# Side-chain choices for a minibinder against an archaeal Roadblock/LC7 protein

This site on an archaeal Roadblock/LC7 domain-containing protein posed a mixed chemical problem. Its strands and loops placed greasy side chains close to charged ones, so a binder had to cover nonpolar surface while accommodating groups that prefer water.

Target sequence: MKFTTARLCGGKALMAISSDELSIDTEAAARYMESQGCAVTQADDMMAVFQWNGMEVTLYRQGKVMFFPLEDKALCIRYATEMLESLEHALP

Starting minibinder, 92 residues: SAEPKLSLIFSYIEEADDIMLEGAELAEANPEKKLEIDLGVIKQLEKLLPKVIKTVEEIVKEFPNDSDSIDRAFGLLGFFLTRLQRFKDAVN

In silico complex, binder last:
Amino acid sequence: MKFTTARLCGGKALMAISSDELSIDTEAAARYMESQGCAVTQADDMMAVFQWNGMEVTLYRQGKVMFFPLEDKALCIRYATEMLESLEHALP
Amino acid sequence: SAEPKLSLIFSYIEEADDIMLEGAELAEANPEKKLEIDLGVIKQLEKLLPKVIKTVEEIVKEFPNDSDSIDRAFGLLGFFLTRLQRFKDAVN
């Protein structure tokens, strides 16, 4: 899975943008993340927002993942890869 | 139901992310104009805010007994406001 990265919130947030068009079940992803002990603050069929690894994560249905605070592009790609692979294995 | 209006709020959030992404690309290409570009991004985000608020108000008025949709609408508004404030903080 390949990502491009974009800086948001004046450079304090990074978004990993999948090169593939994905359709993630964001409600199922939120339930999974909650089962792993993450606090979930928003969950619907378009996006999920949860606390993970000391960051606020926003997961969009289309495979965009935003991390705040995060400024390291290499970490952004690694975190997005790990998260989406975990979801792929955990979700039907 | 409130779902079309909730989807509209989500579309404004996606538009805000696109505005921030485009601004970041322009600032990277023109670093001497970064402050001017960032202030322009703030203005564009602030033009979206009334649209989000209006849509939330419509949900509350049209579906006053749909507490789940109302909670989701205010959650999305709060999410938008947080993105805007984080951008403003980063500019300073």
């Amino acid at each position: 899975m390949k990502f491009t990265t974009a800086r948001l919130c004046g450079g304090k947030a990074l978004m990993a943008i999948s090169s593939d068009e994905l359709s993630i079940d964001t409600e199922a992803a939120a339930r999974y993340m909650e089962s792993q002990g993450c606090a979930v603050t928003q969950a619907d069929d378009m996006m999920a927002v949860f606390q993970w690894n000391g960051m606020e994560v926003t997961l969009y249905r289309q495979g965009k993942v935003m991390f705040f605070p995060l400024e390291d592009k290499a970490l952004c790609i690694r975190y997005a890869t790990e998260m989406l692979e975990s979801l792929e294995h955990a979700l039907p | 139901s409130a779902e079309p209006k909730l989807s509209l709020i989500f579309s404004y959030i996606e538009e805000a992310d696109d505005i921030m992404l485009e601004g970041a690309e322009l600032a990277e290409a023109n670093p001497e104009k970064k402050l001017e570009i960032d202030l322009g991004v703030i203005k564009q985000l602030e033009k979206l805010l009334p649209k989000v608020i209006k849509t939330v108000e419509e949900i509350v008025k049209e579906f006053p007994n749909d507490s789940d949709s109302i909670d989701r609408a205010f959650g999305l508004l709060g999410f938008f406001l947080t993105r805007l404030q984080r951008f403003k903080d980063a500019v300073n």

All structures and binding effects described here were computed and, however plausible, were not measured. Each mutant was made from the running best and compared with it, and mutations always refer to the binder.

## 1. F10Y/A90L

Phe10 in helix 1 gained a hydroxyl, and Ala90 in helix 3 became leucine. Neither had assignable contacts, because the starting design lacked a reliable placement on the target. The mutant came out behind in the prediction. It too was unplaced, leaving no contacts to explain the result.

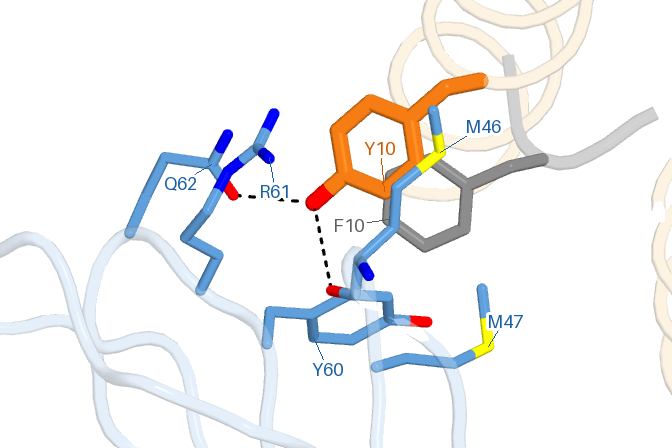
F10Y near target Met46, Met47 and Tyr60, with the old side chain gray, the new one orange and target residues blue. In every panel, a dashed line is a polar contact in that particular model; only those that persist from model to model count as bonds in the text.

## 2. E14Q/A90Y

Glu14 in helix 1 lost its charge and Ala90 became aromatic, again with no known prior contacts. The predicted standing was essentially unchanged. The binding geometry remained uncertain, and the starting design was kept.

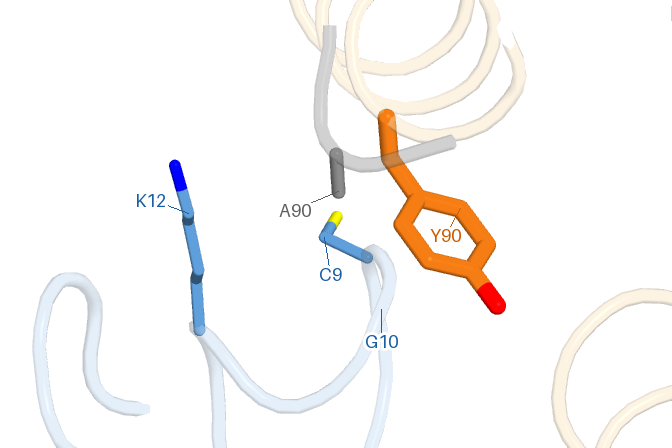
A90Y beside target Cys9, Gly10 and Lys12.

## 3. I13F

Phenylalanine replaced Ile13, a helix 1 residue with no established partner. This mutant tied with the start in silico. The ring rested against target Met47, but that contact apparently added little, and the mutation was dropped.

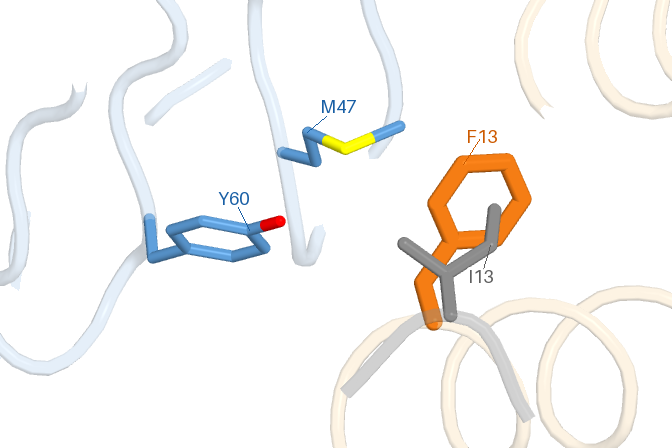
I13F with target Met47 and Tyr60.

## 4. R83Q

Arg83 in helix 3, whose contacts were likewise undefined, became glutamine. The modelled interface improved greatly, and R83Q was carried forward. The binder now had a defined placement, with Gln83 against target Met66. A shorter, neutral side chain probably suited this nonpolar patch better than a charge that is costly to bury.

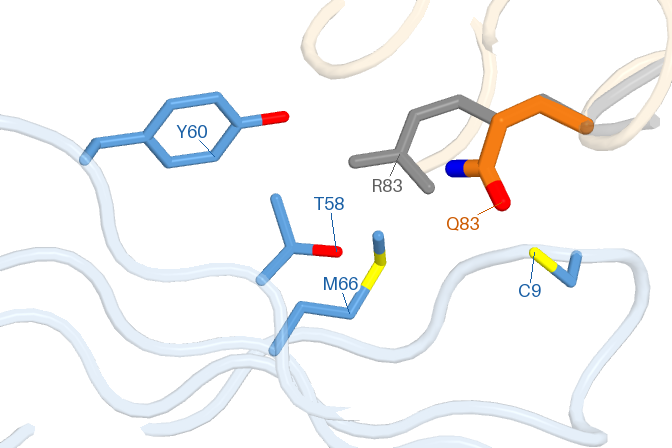
R83Q among target Cys9, Thr58, Tyr60 and Met66.

## 5. L6Y/M20W

Two helix 1 residues became aromatic: Leu6, which grazed target Met46, and Met20, which lay against target Leu8. The pair was computed to be strongly unfavorable. Tyr6 hydrogen-bonded to target Asp44 and Trp20 still met Leu8, but the salt bridges from binder Glu14 to target Lys64 and binder Arg72 to target Asp44 disappeared. The added bulk may have shifted the binder.

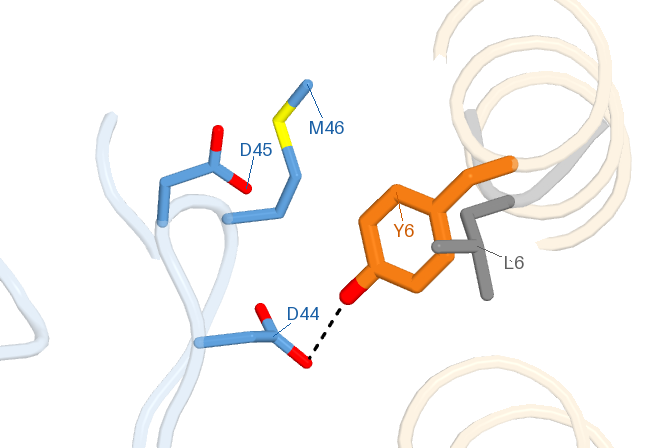
L6Y near target Asp44, Asp45 and Met46.

## 6. E14L/F87N

Leucine replaced Glu14, the salt-bridge partner of target Lys64, and asparagine replaced Phe87, which covered target Cys9 and Gly10 from helix 3. The mutant underperformed in silico. Leu14 leaned on target Tyr60, binder Asp17 took over the bridge, and Asn87 reached only Cys9. Either the rearranged charges or the reduced loop coverage could have been responsible.

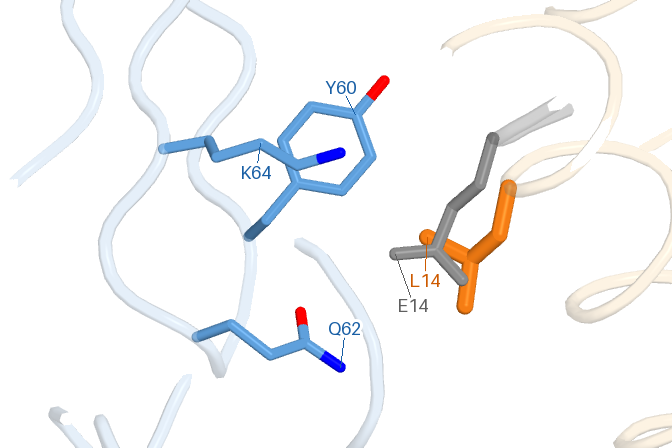
E14L beside target Tyr60, Gln62 and Lys64.

## 7. R72K/F79M

In helix 3, lysine replaced Arg72, which paired with target Asp44 and Asp45. Methionine replaced Phe79, which sat on target Met47, Val49, Thr58 and Met66. The mutant came out far behind in the prediction and could no longer be placed reliably. Losing the broadly packed ring was a plausible cause, although neither mutation was tested alone.

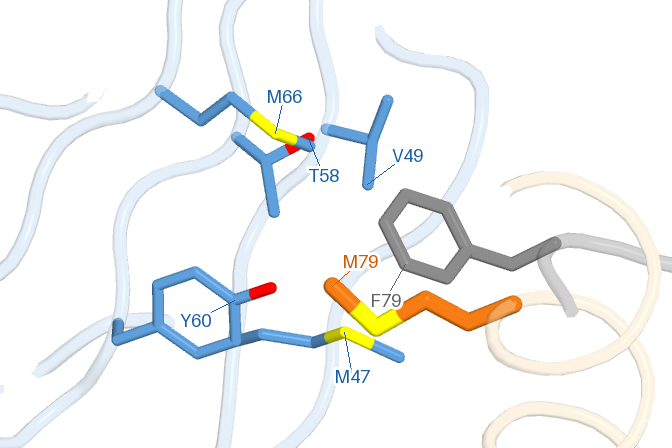
F79M among target Met47, Val49, Thr58 and Met66.

## 8. R72K/L76Y

Arg72, bridged to target Asp44 and Asp45, again became lysine, while nearby Leu76, which touched target Met47, became tyrosine. This pair outperformed the running best in silico, and both mutations were kept. Tyr76 retained Met47 and hydrogen-bonded to Asp44, while the backbone of binder Gly75 bonded to target Gln42. Lys72 touched Asp44 without either salt bridge. Tyrosine's combination of ring and hydroxyl may have suited this boundary between greasy and acidic surface, though its contribution was not isolated.

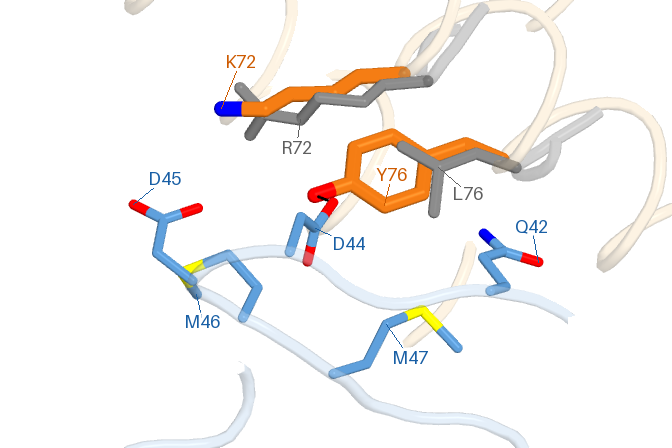
L76Y and R72K with target Gln42, Asp44, Asp45 and Met47.

## 9. D17L/K34T

Asp17 in helix 1, which touched target Leu8 and hydrogen-bonded to target Tyr60, became leucine. Lys34 in helix 2, which brushed target Gly10, became threonine. The modelled interface deteriorated. Leu17 contacted target Met15, Tyr60 and Lys64, while Thr34 had no lasting partner. The new packing perhaps failed to repay the lost hydrogen bond.

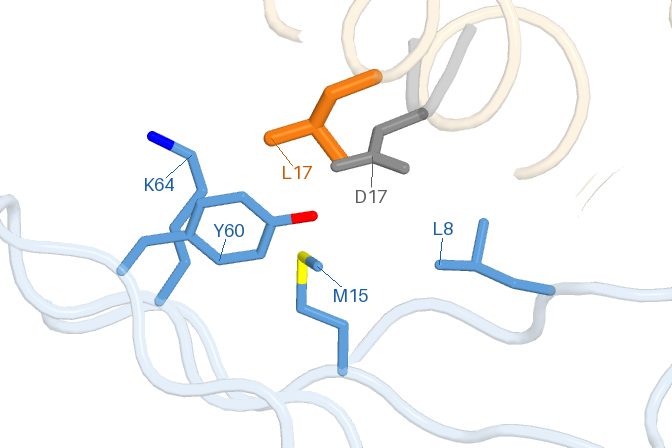
D17L near target Leu8, Met15, Tyr60 and Lys64.

## 10. D68K

This mutation reversed the charge of Asp68, a helix 3 residue without a persistent target contact. It was computed to be roughly neutral and was not retained. Lys68 also stayed clear of the target, which probably explained the indifference.

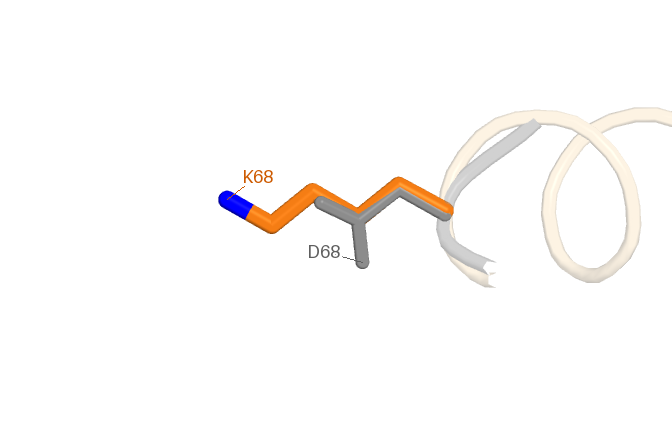
D68K, with no target residue close enough to draw.

## 11. Q83F/F87L

Gln83, against target Met66, became phenylalanine, and Phe87, over target Cys9 and Gly10, became leucine. The mutant underperformed by a wide margin in silico. Phe83 touched Cys9 and Met66, but Leu87 missed Gly10, and binder Asp17 and Met20 lost target Leu8. Redistributing bulk along helix 3 may have disturbed the seating of helix 1.

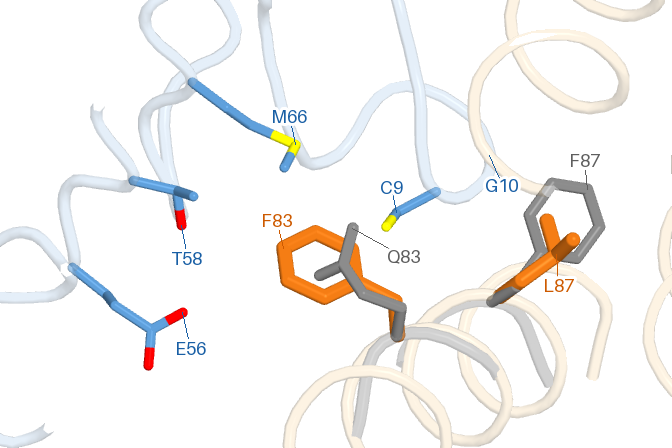
Q83F and F87L with target Cys9, Gly10 and Met66.

## 12. A90D

Aspartate replaced Ala90, which nestled against target Gly10 and Lys12. The modelled interface deteriorated sharply. Asp90 touched target Cys9, Gly10 and Lys12 without forming a salt bridge, and binder Gln83 lost target Met66. This spot probably had little room for a larger side chain, particularly one with an unpaired charge.

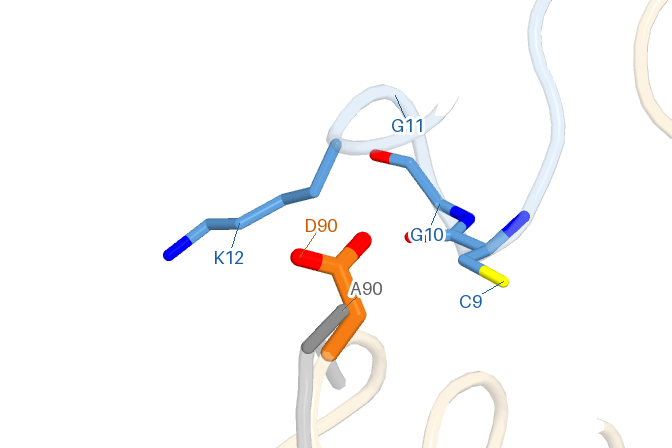
A90D beside target Cys9, Gly10, Gly11 and Lys12.

## 13. F10I/G75P

Phe10, which spanned target Met46, Met47 and Tyr60, became isoleucine. Gly75 in helix 3, whose backbone bonded to target Gln42, became proline. The combination was computed to be highly unfavorable. Ile10 kept only Met46, and Pro75 touched Gln42 without the hydrogen bond. Reduced packing and proline's tendency to distort helices could both have contributed.

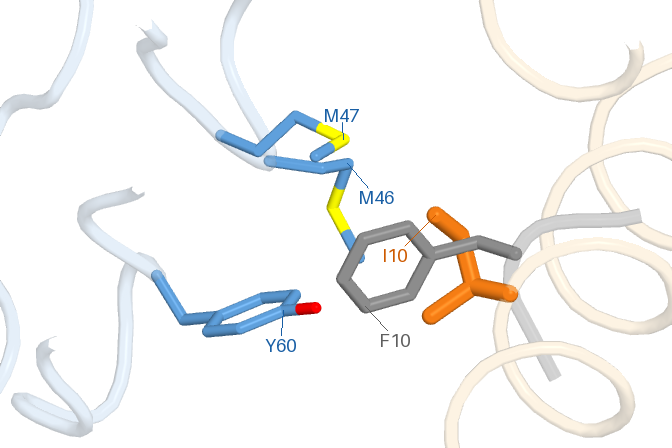
F10I with target Met46, Met47 and Tyr60.

## 14. L21D/D68K

Leu21 in helix 1, which rested on target Ala6, became aspartate, and the noncontacting Asp68 became lysine. The mutant came out ahead in the prediction and became the running best. Asp21 kept Ala6 and hydrogen-bonded to the backbone of target Arg7. Binder Asp17 and Tyr76 gained packing against target Tyr60 and Met46, respectively. Since D68K alone had been neutral, L21D probably supplied the gain, perhaps by anchoring helix 1 to the target strand.

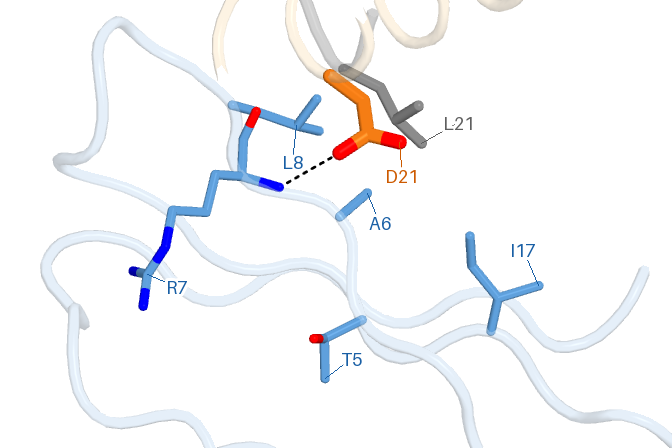
L21D near target Thr5, Ala6, Arg7 and Leu8.

## 15. F79L/A90L

Leucine replaced both Phe79, seated on target Met47, Val49, Thr58 and Met66, and Ala90, next to target Gly10 and Lys12. The prediction put this mutant far behind. Leu79 held only Met47, Leu90 traded Gly10 for target Cys9, and binder Asp17 lost target Tyr60. Too little bulk at position 79, too much at 90, or both were likely causes.

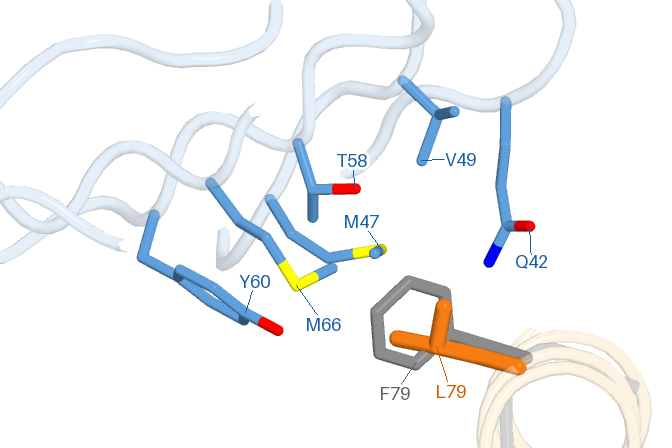
F79L among target Met47, Val49, Thr58 and Met66.

## 16. E14Q/D21A

Glu14, paired with target Lys64, became glutamine, and Asp21, which touched target Ala6 and bonded to the target Arg7 backbone, became alanine. The mutant drew level in silico and was not adopted. Gln14 hydrogen-bonded to target Gln62 and Lys64, while Ala21 only skimmed the strand. Those bonds and a new salt bridge from binder Glu28 to target Arg7 may have offset the lost backbone bond.

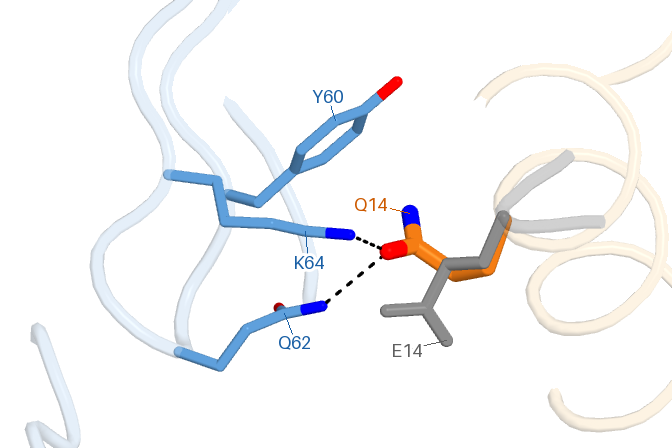
E14Q beside target Tyr60, Gln62 and Lys64.

## The overall best and what the target favored

Mutant 14, carrying L21D/D68K/R72K/L76Y/R83Q relative to the start, was the overall best and finished far ahead of the starting design in the prediction.

Final sequence: SAEPKLSLIFSYIEEADDIMDEGAELAEANPEKKLEIDLGVIKQLEKLLPKVIKTVEEIVKEFPNDSKSIDKAFGYLGFFLTQLQRFKDAVN

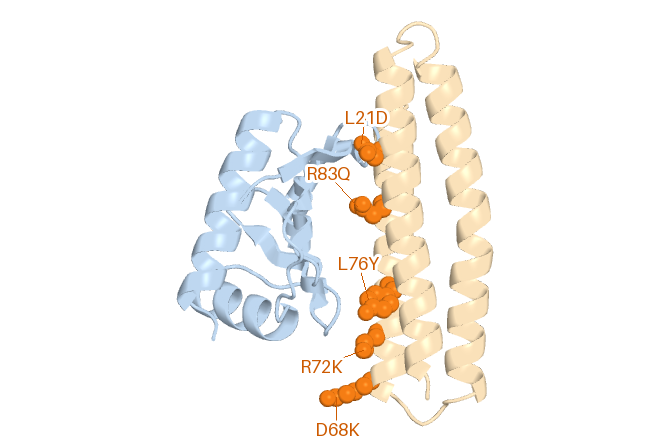
The final complex, with the target pale blue, the binder pale orange and side chains that differ from the start as orange spheres.

The predictions favored an interface carried by binder helices 1 and 3. Aromatic Phe10 and Phe79 covered the target's methionine-rich surface, with neutral Gln83 alongside. Binder Phe87 and the small Ala90 fitted against the target's Cys9–Gly10 loop, and binder Met20 lay on target Leu8.

Around this core, the favored design used polar partners. Binder Tyr76 bonded to target Asp44, Asp17 to target Tyr60, and Asp21 to the target Arg7 backbone. In the final model, binder Glu14, Lys72 and the unvaried Arg86 formed salt bridges with target Lys64, Asp45 and Glu56, respectively. Positions 14 and 21 also tolerated glutamine and alanine together.

The clearest things to avoid in the predictions were arginine at binder position 83 and aspartate at 90. Replacing the rings at 10, 79 or 87 with nonaromatic side chains, enlarging 6 and 20, or placing leucine at 17 or proline at 75 also accompanied predicted losses, although that evidence came only from paired mutations.